# Side-chain changes in a minibinder against the cellobiose-specific PTS EIIA component

The starting design is a 70-residue minibinder that lays two helices against a helical surface of its target, the PTS system cellobiose-specific EIIA component.

Target sequence: MTDKYENPTSDDYMGVVMGIIMSGGNAKGLAFQAIQQAKAGEFAEAESSLNEASEQLREAHDVQTDLLTRLAQGEKIGWNLYMVHAQDHLMNAITFKDLAVEVVGQEQRLQALENK

Starting design: SPALEAMLAWMRQAQEDLEAAERIIESGELPLSEEDRALALMFVRDWKRDNRQNIRVAEQAIERVRAALQ

Computed backbone of the complex, before any changes:
């Protein structure tokens, strides 16, 4: 009997991979939407979009935490290039969301000054 | 913003690292199957493209401030 995530070709393992990729992609799309909303002066909407992006990233982070916990408990966890790509994708999405937070805040301040 | 400048610097360094990784994978020196090498190149190139887009967003945001202060 193999551990749940030992075989990286299993449906359980590839489900984790696809879930991380999807959460990261959703977060990045929401963060980009927040930037566009800020440019349009829609700052309440931008904040809501950034909050949704953060929630998507939290979901992916919870998956990573579960894998780390299982590894610490002695379970075997497999690896393949799709999992590596999923991690890279997630890190890029986290970075982009943090960038979007800065851009939205900057745009809000600049529009307030320009509106005077 | 110091935060935007710090993020831009990190992303530029990451771009250089990804370009180096791409060259290493392309060289054929790594003990990878032909299929795995093709996948690794595809993923590195995706990462390079995404990172370059992030760099452009940061650069535009920095320019937005500069233009507003002129």
């Amino acid at each position: 009997m193999t551990d749940k995530y030992e075989n990286p070709t299993s449906d359980d393992y590839m489900g984790v991979v696809m879930g991380i990729i999807m959460s990261g992609g959703n977060a990045k799309g929401l963060a980009f939407q927040a930037i566009q909303q800020a440019k349009a002066g829609e700052f309440a909407e931008a904040e809501s979009s950034l909050n949704e992006a953060s929630e998507q990233l939290r979901e992916a982070h919870d998956v990573q935490t579960d894998l780390l916990t299982r590894l610490a408990q002695g379970e075997k966890i497999g690896w393949n290039l799709y999992m590596v790509h999923a991690q890279d994708h997630l890190m890029n999405a986290i970075t982009f969301k943090d960038l979007a937070v800065e851009v939205v805040g900057q745009e809000q301040r600049l529009q307030a000054l320009e509106n005077k | 913003s110091p935060a935007l400048e710090a993020m831009l610097a990190w992303m530029r360094q990451a771009q250089e690292d990804l370009e180096a990784a791409e060259r290493i994978i392309e060289s054929g020196e790594l003990p990878l199957s032909e299929e795995d090498r093709a996948l690794a190149l595809m993923f590195v190139r995706d990462w390079k493209r995404d990172n370059r887009q992030n760099i452009r967003v940061a650069e535009q945001a920095i320019e937005r401030v500069r233009a507003a202060l002129q």

The binder's second helix supplies most of the interface, running from target Leu81 and Tyr82, past Asp88, Phe96 and Leu99, to Leu110 and Glu114. The first helix rests against target Asp98, Leu99 and Glu102.

All structures and outcomes here are computed predictions, and none has been confirmed by experiment. Each variant is compared with the parent sequence, meaning the best design up to that point.

## The surface from target Glu102 to Leu110

The first variant has glutamate in place of Ala3, a first-helix residue that lies against target Glu102. It ranks about the same as the parent sequence and is not kept. Glu3 still touches Glu102, bringing two negative charges close together, which this site appears to tolerate.

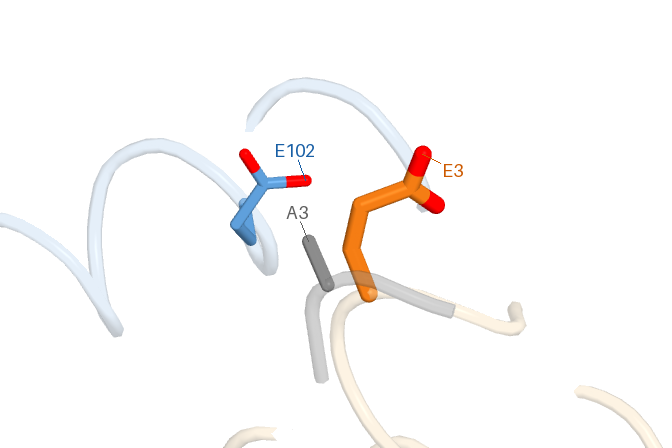
Glutamate in place of Ala3 beside target Glu102, with the old side chain in gray, the new one in orange and the target residue in blue. Only one of the repeated predictions is pictured each time, with dashes for its possible hydrogen bonds; a bond that most other predictions lack is treated as absent in the text.

Tyrosine in place of Val65 alters a second-helix contact with target Gln106. This variant ranks better and becomes the parent sequence. Tyr65 reaches both Gln106 and Leu110 of the target, and binder Ala68 also settles against Leu110. The larger ring probably covers nonpolar surface that valine cannot reach.

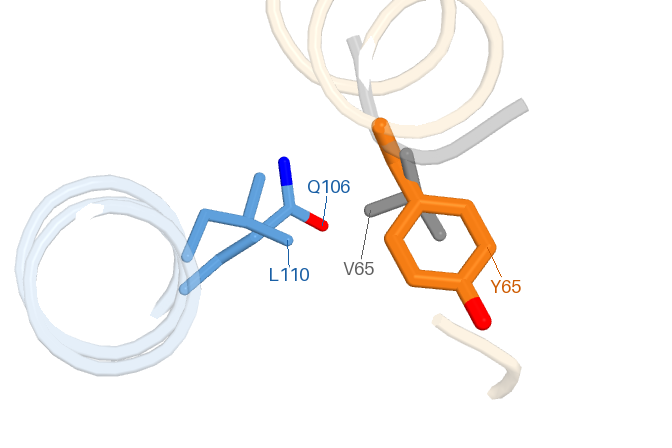
Tyrosine in place of Val65, with target Gln106 and Leu110.

## The flanks and middle of the interface

One variant combines alanine in place of Glu16, lysine in place of Ala38, alanine in place of Lys48 and leucine in place of Gln53. Gln53 grazes target Lys28 and Phe32, while the others make no consistent contact. The ranking is essentially unchanged, and the parent sequence stays. None of the new side chains engages the target steadily, which probably explains the lack of effect.

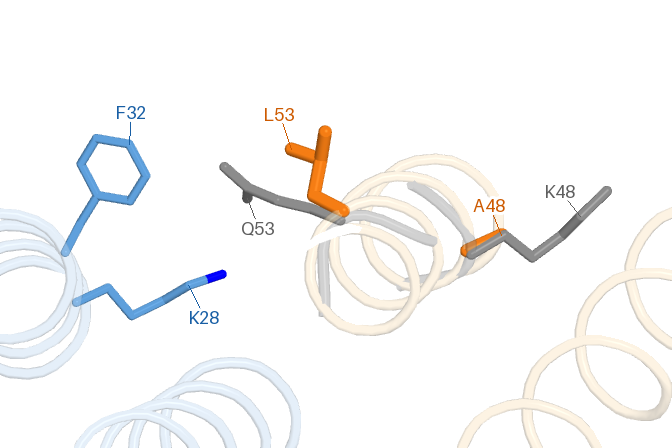
Leucine in place of Gln53 and alanine in place of Lys48, with target Lys28 and Phe32.

Valine in place of Ala3 enlarges a residue that now only brushes target Glu102. The variant ranks level with the parent sequence and is set aside. Val3 sits more fully against Glu102, but nonpolar contact with this charged residue seems to add little.

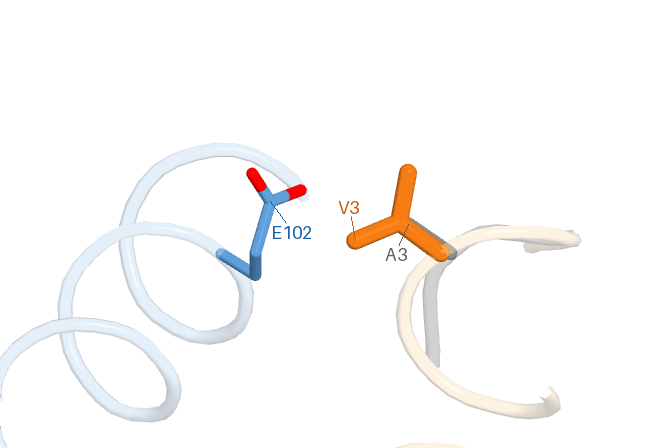
Valine in place of Ala3, with target Glu102.

The next variant carries threonine in place of Leu4, valine in place of Ala40, asparagine in place of Phe43 and leucine in place of Val57. Beforehand, Leu4 meets target Glu102, Ala40 has no stable partner, Phe43 covers target Leu81, Tyr82 and His85, and Val57 touches target Phe96 and Leu99. The combination ranks worse and is dropped.

Thr4 nearly loses Glu102, and Asn43 retains only His85, with a hydrogen bond. Val40 gains target Leu81, and Leu57 adds target Ile35 and Val103, although binder Ala61 loses Val103. Removing the aromatic ring may outweigh these gains, but the changes cannot be separated.

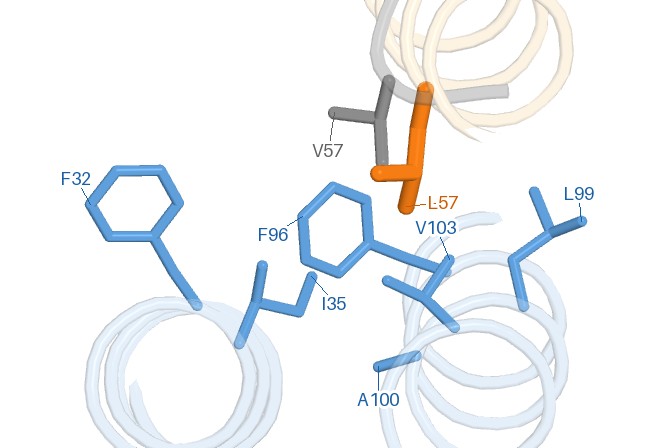
Leucine in place of Val57, with target residues including Ile35, Phe96, Leu99 and Val103.

Another variant has phenylalanine in place of Met11, glutamate in place of Ala21, arginine in place of Trp47 and valine in place of Ala68. Met11 skims target Leu99, Ala21 makes no lasting contact, Trp47 lies against target Asp88, and Ala68 meets target Leu110. It ranks far better, and all four changes enter the parent sequence.

Phe11 rests on target Thr95 and Leu99, Arg47 forms a salt bridge with Asp88, and Val68 spans target Leu110 and Glu114. Glu21 finds no steady partner. Fuller nonpolar packing and a complementary charge are both plausible contributors, though no single change can be given the credit.

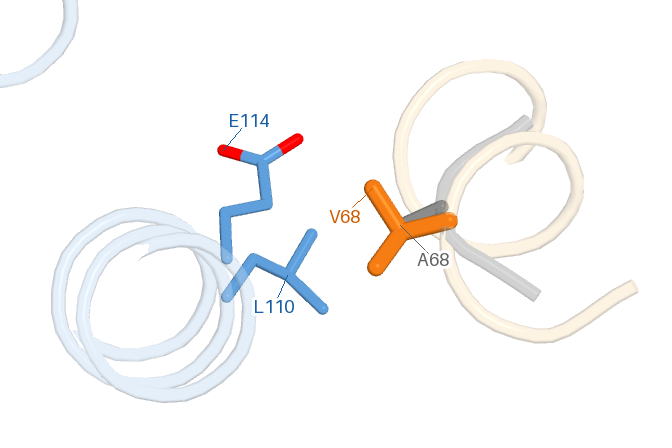
Valine in place of Ala68, with target Leu110 and Glu114.

## The surface from target Leu81 to Asn92

Tyrosine in place of Asn54 changes a residue that hydrogen bonds to target Asn92. The result ranks worse and is not retained. Tyr54 contacts target Lys28 and Phe96, but the hydrogen bond disappears, and binder Asp50 and Gln53 lose their packing against Asn92 and Phe96, respectively. The bulky ring probably disrupts a closely fitted polar patch.

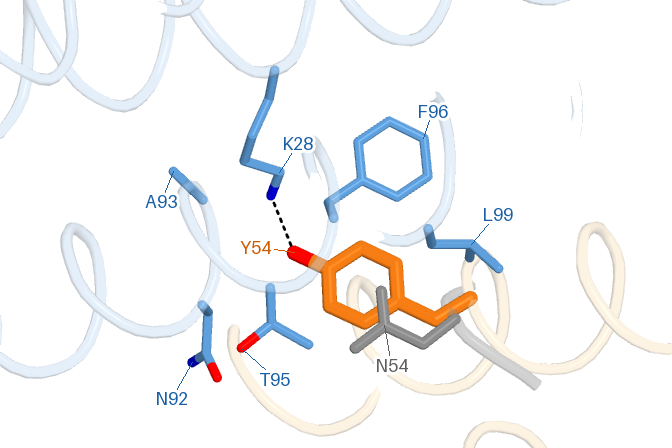
Tyrosine in place of Asn54, with target residues including Lys28, Asn92 and Phe96.

Glycine in place of Ala3 is next combined with phenylalanine in place of Leu39, leucine in place of Phe43 and proline in place of Asp46. Ala3 lightly touches target Glu102, and Leu39 and Phe43 share target Leu81 and Tyr82. Phe43 also meets target His85, to which Asp46 hydrogen bonds. This variant ranks worse, so the parent sequence stands.

Neither Phe39 nor Leu43 holds Tyr82, Leu43 scarcely reaches Leu81, and Gly3 has no regular contact. Pro46 touches His85 without the hydrogen bond. Thinner packing could account for the decline, as could proline's tendency to disturb a helix.

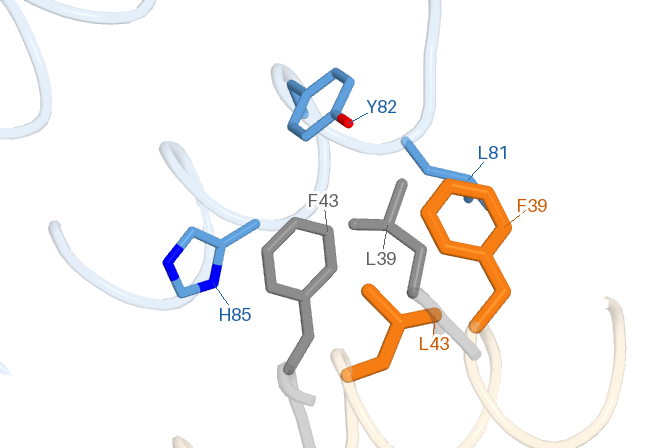
Leucine in place of Phe43 and phenylalanine in place of Leu39, with target Leu81, Tyr82 and His85.

## The rim near target Lys39 and Glu102

Glutamate in place of Gln60 puts a negative charge at a position that grazes target Lys39. The ranking holds about steady, and the change is not kept. Glu60 remains in marginal contact, apparently too loose to form a useful charge pair, while binder Arg64 slips off target Leu110.

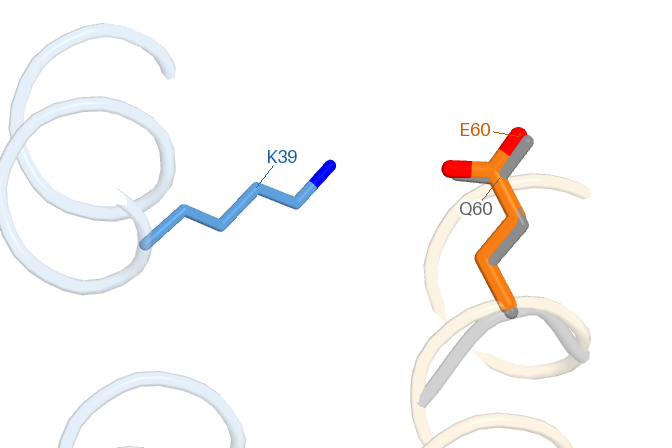
Glutamate in place of Gln60, with target Lys39.

Valine in place of Ala3 recurs in the current parent sequence, where alanine still just brushes target Glu102. It ranks about the same and is left out. Val3 again makes closer contact with Glu102, suggesting that extra packing here matters little.

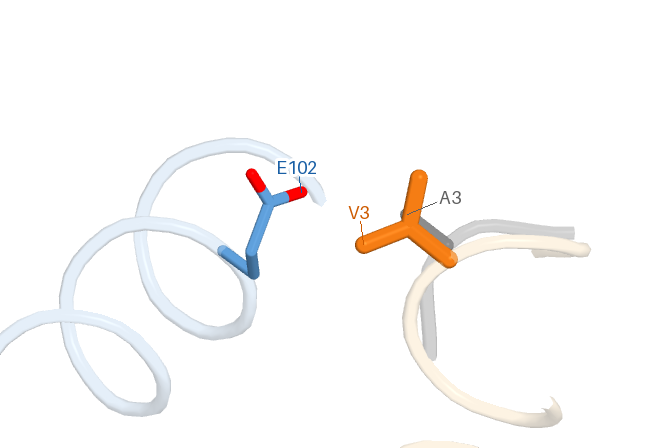
Valine in place of Ala3, beside target Glu102.

Alanine in place of Glu63 removes a charge that has no consistent target partner. The variant ranks alongside the parent sequence, which is retained. Ala63 also lacks a partner, so the position probably contributes little to the interface.

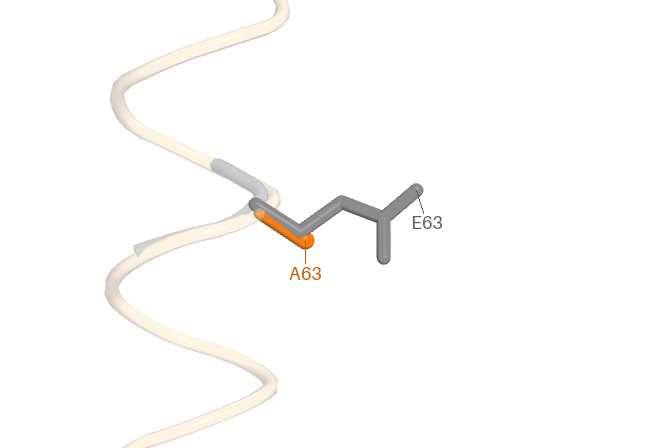
Alanine in place of Glu63, with no target residue near enough to be drawn.

## Target Asp88 and the nonpolar patches on either side

A further variant has glycine in place of Phe11, lysine in place of Leu39, glutamate in place of Arg47 and arginine in place of Leu69. On the target, Phe11 covers Thr95 and Leu99, Leu39 meets Leu81 and Tyr82, Arg47 pairs with Asp88, and Leu69 skims Leu113. The variant ranks far worse and is discarded.

Gly11 offers no steady contact, Lys39 of the binder keeps only Tyr82, and Glu47 sets a negative charge beside Asp88. Arg69 lies against Leu113, while binder Asn54 loses its hydrogen bond to target Asn92. Lost packing and charge repulsion probably act together.

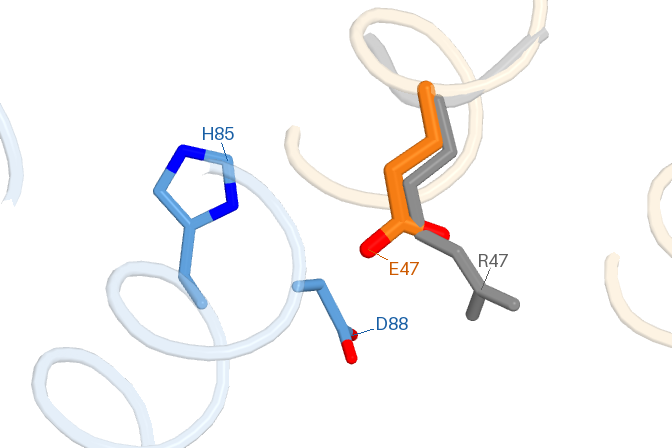
Glutamate in place of Arg47, with target His85 and Asp88.

Glutamine in place of Asp46 and asparagine in place of Arg47 come with alanine in place of Lys48 and arginine in place of Ala67. Asp46 hydrogen bonds to target His85 and Arg47 pairs with target Asp88, whereas the other two lack stable contacts. No appreciable difference in rank results, and the parent sequence is kept. Gln46 preserves the bond to His85, and Asn47 hydrogen bonds to Asp88. A neutral polar partner thus seems able to stand in for the salt bridge, at least in this combination.

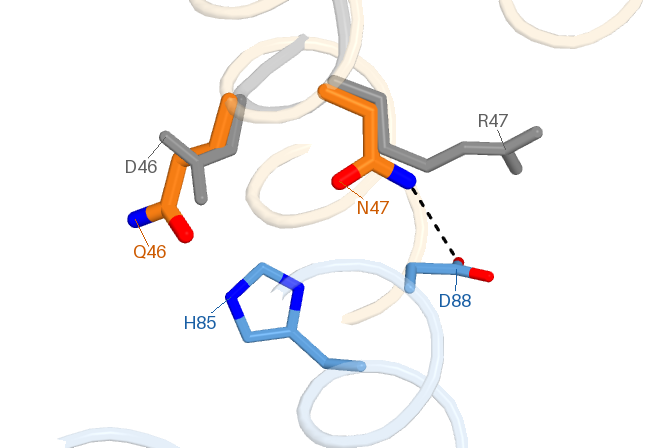
Asparagine in place of Arg47 and glutamine in place of Asp46, with target His85 and Asp88.

The following variant carries methionine in place of Ser1, serine in place of Phe11, methionine in place of Phe43 and leucine in place of Val57. Ser1, in a loop, grazes target Gln106. Phe11 and Val57 share target Leu99 and touch Thr95 and Phe96, respectively, while Phe43 covers target Leu81, Tyr82 and His85. This set ranks far worse and is not carried forward.

Met1 remains marginal, and Ser11 loses the ring's contacts. Met43 shifts to target Val84 and His85, and the bond between binder Asn54 and target Asn92 is lost. Leu57 again adds target Ile35 and Val103. Losing both aromatic rings is a likely cause, although a cost from Leu57 cannot be excluded.

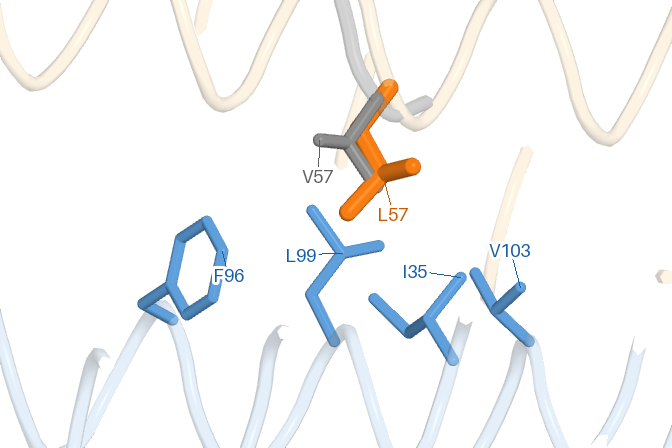
Leucine in place of Val57, with target Ile35, Phe96, Leu99 and Val103.

Valine in place of Leu39 accompanies methionine in place of Phe43, leucine in place of Gln53 and methionine in place of Arg64. Leu39 and Phe43 cover the patch around target Tyr82, and Gln53 meets target Phe96. Arg64 lies on target Leu110 and forms salt bridges with Glu107 and Glu114. The variant ranks far worse, leaving the parent sequence in place.

Val39 and Leu53 keep their predecessors' partners. Met43 again trades target Leu81 and Tyr82 for Val84, Met64 only brushes Glu107 and Leu110, and binder Asn54 loses its hydrogen bond. The missing salt bridges and aromatic packing plausibly explain the decline.

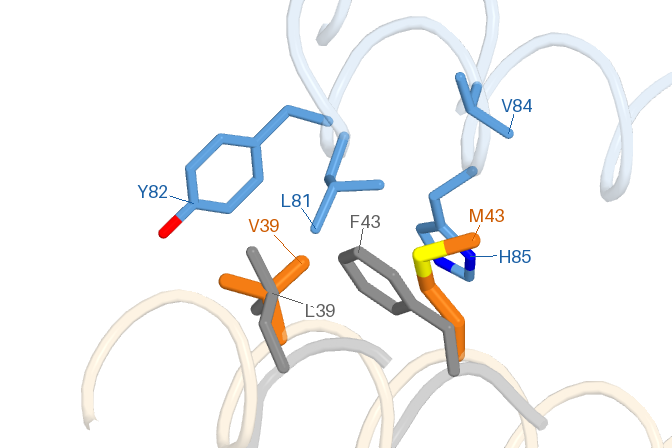
Methionine in place of Phe43 and valine in place of Leu39, with target Leu81, Tyr82, Val84 and His85.

Phenylalanine in place of Met7 is combined with serine in place of Phe11, lysine in place of Arg47 and threonine in place of Tyr65. On the target, Met7 touches Leu99, Phe11 covers Thr95 and Leu99, Arg47 pairs with Asp88, and Tyr65 spans Gln106 and Leu110. The combination ranks worse and is dropped.

Ser11 has no steady partner, but Phe7 now covers Thr95 and Leu99, perhaps compensating in part. Lys47 preserves the salt bridge. Thr65 hydrogen bonds to Gln106 but gives up Leu110, so the smaller side chains at positions 11 and 65 are the likelier liabilities.

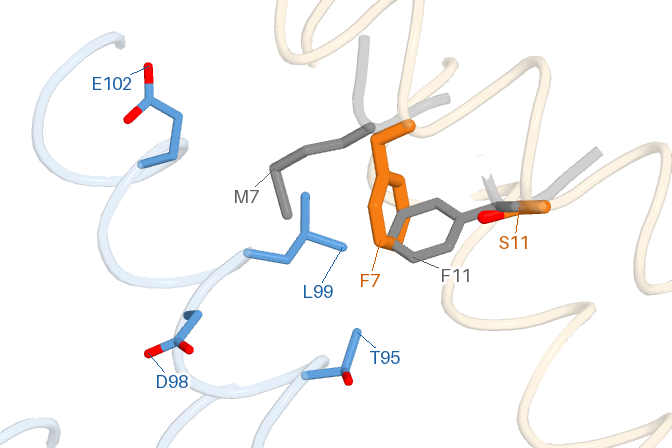
Phenylalanine in place of Met7 and serine in place of Phe11, with target Thr95, Asp98, Leu99 and Glu102.

## The interface as a whole

The best design overall is: SPALEAMLAWFRQAQEDLEAEERIIESGELPLSEEDRALALMFVRDRKRDNRQNIRVAEQAIERYRAVLQ

It differs from the start by Phe11, Glu21, Arg47, Tyr65 and Val68. It ranks far better than the starting design, and its interface is predicted with confidence.

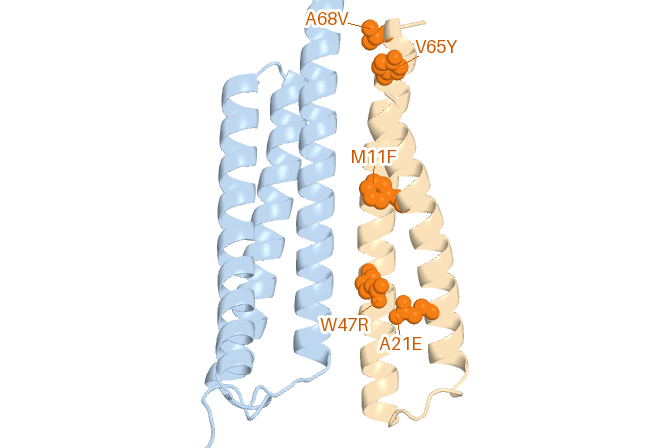
The whole final complex, with the target in pale blue, the binder in pale orange and side chains that differ from the start as orange spheres.

The predictions favor aromatic binder residues at three sites: Phe43 on target Leu81, Tyr82 and His85, Phe11 on target Thr95 and Leu99, and Tyr65 on target Gln106 and Leu110. Only the benefit of Tyr65 is isolated, but every variant that removes Phe11 or Phe43 ranks worse, always alongside other changes. Binder Leu39, Val57 and Val68 supply aliphatic packing around these sites.

The favored polar arrangement places hydrogen-bonding side chains at binder positions 46 and 54, facing target His85 and Asn92. It also has a positive or neutral hydrogen-bond donor at position 47 for target Asp88, and Arg64 opposite target Glu107 and Glu114. The changes tried at binder positions 3, 60 and 63 make little difference. The predictions disfavor bulky tyrosine at position 54 and, with less certainty because the changes come in groups, proline at 46, a negative charge at 47 and loss of the positive charge at 64.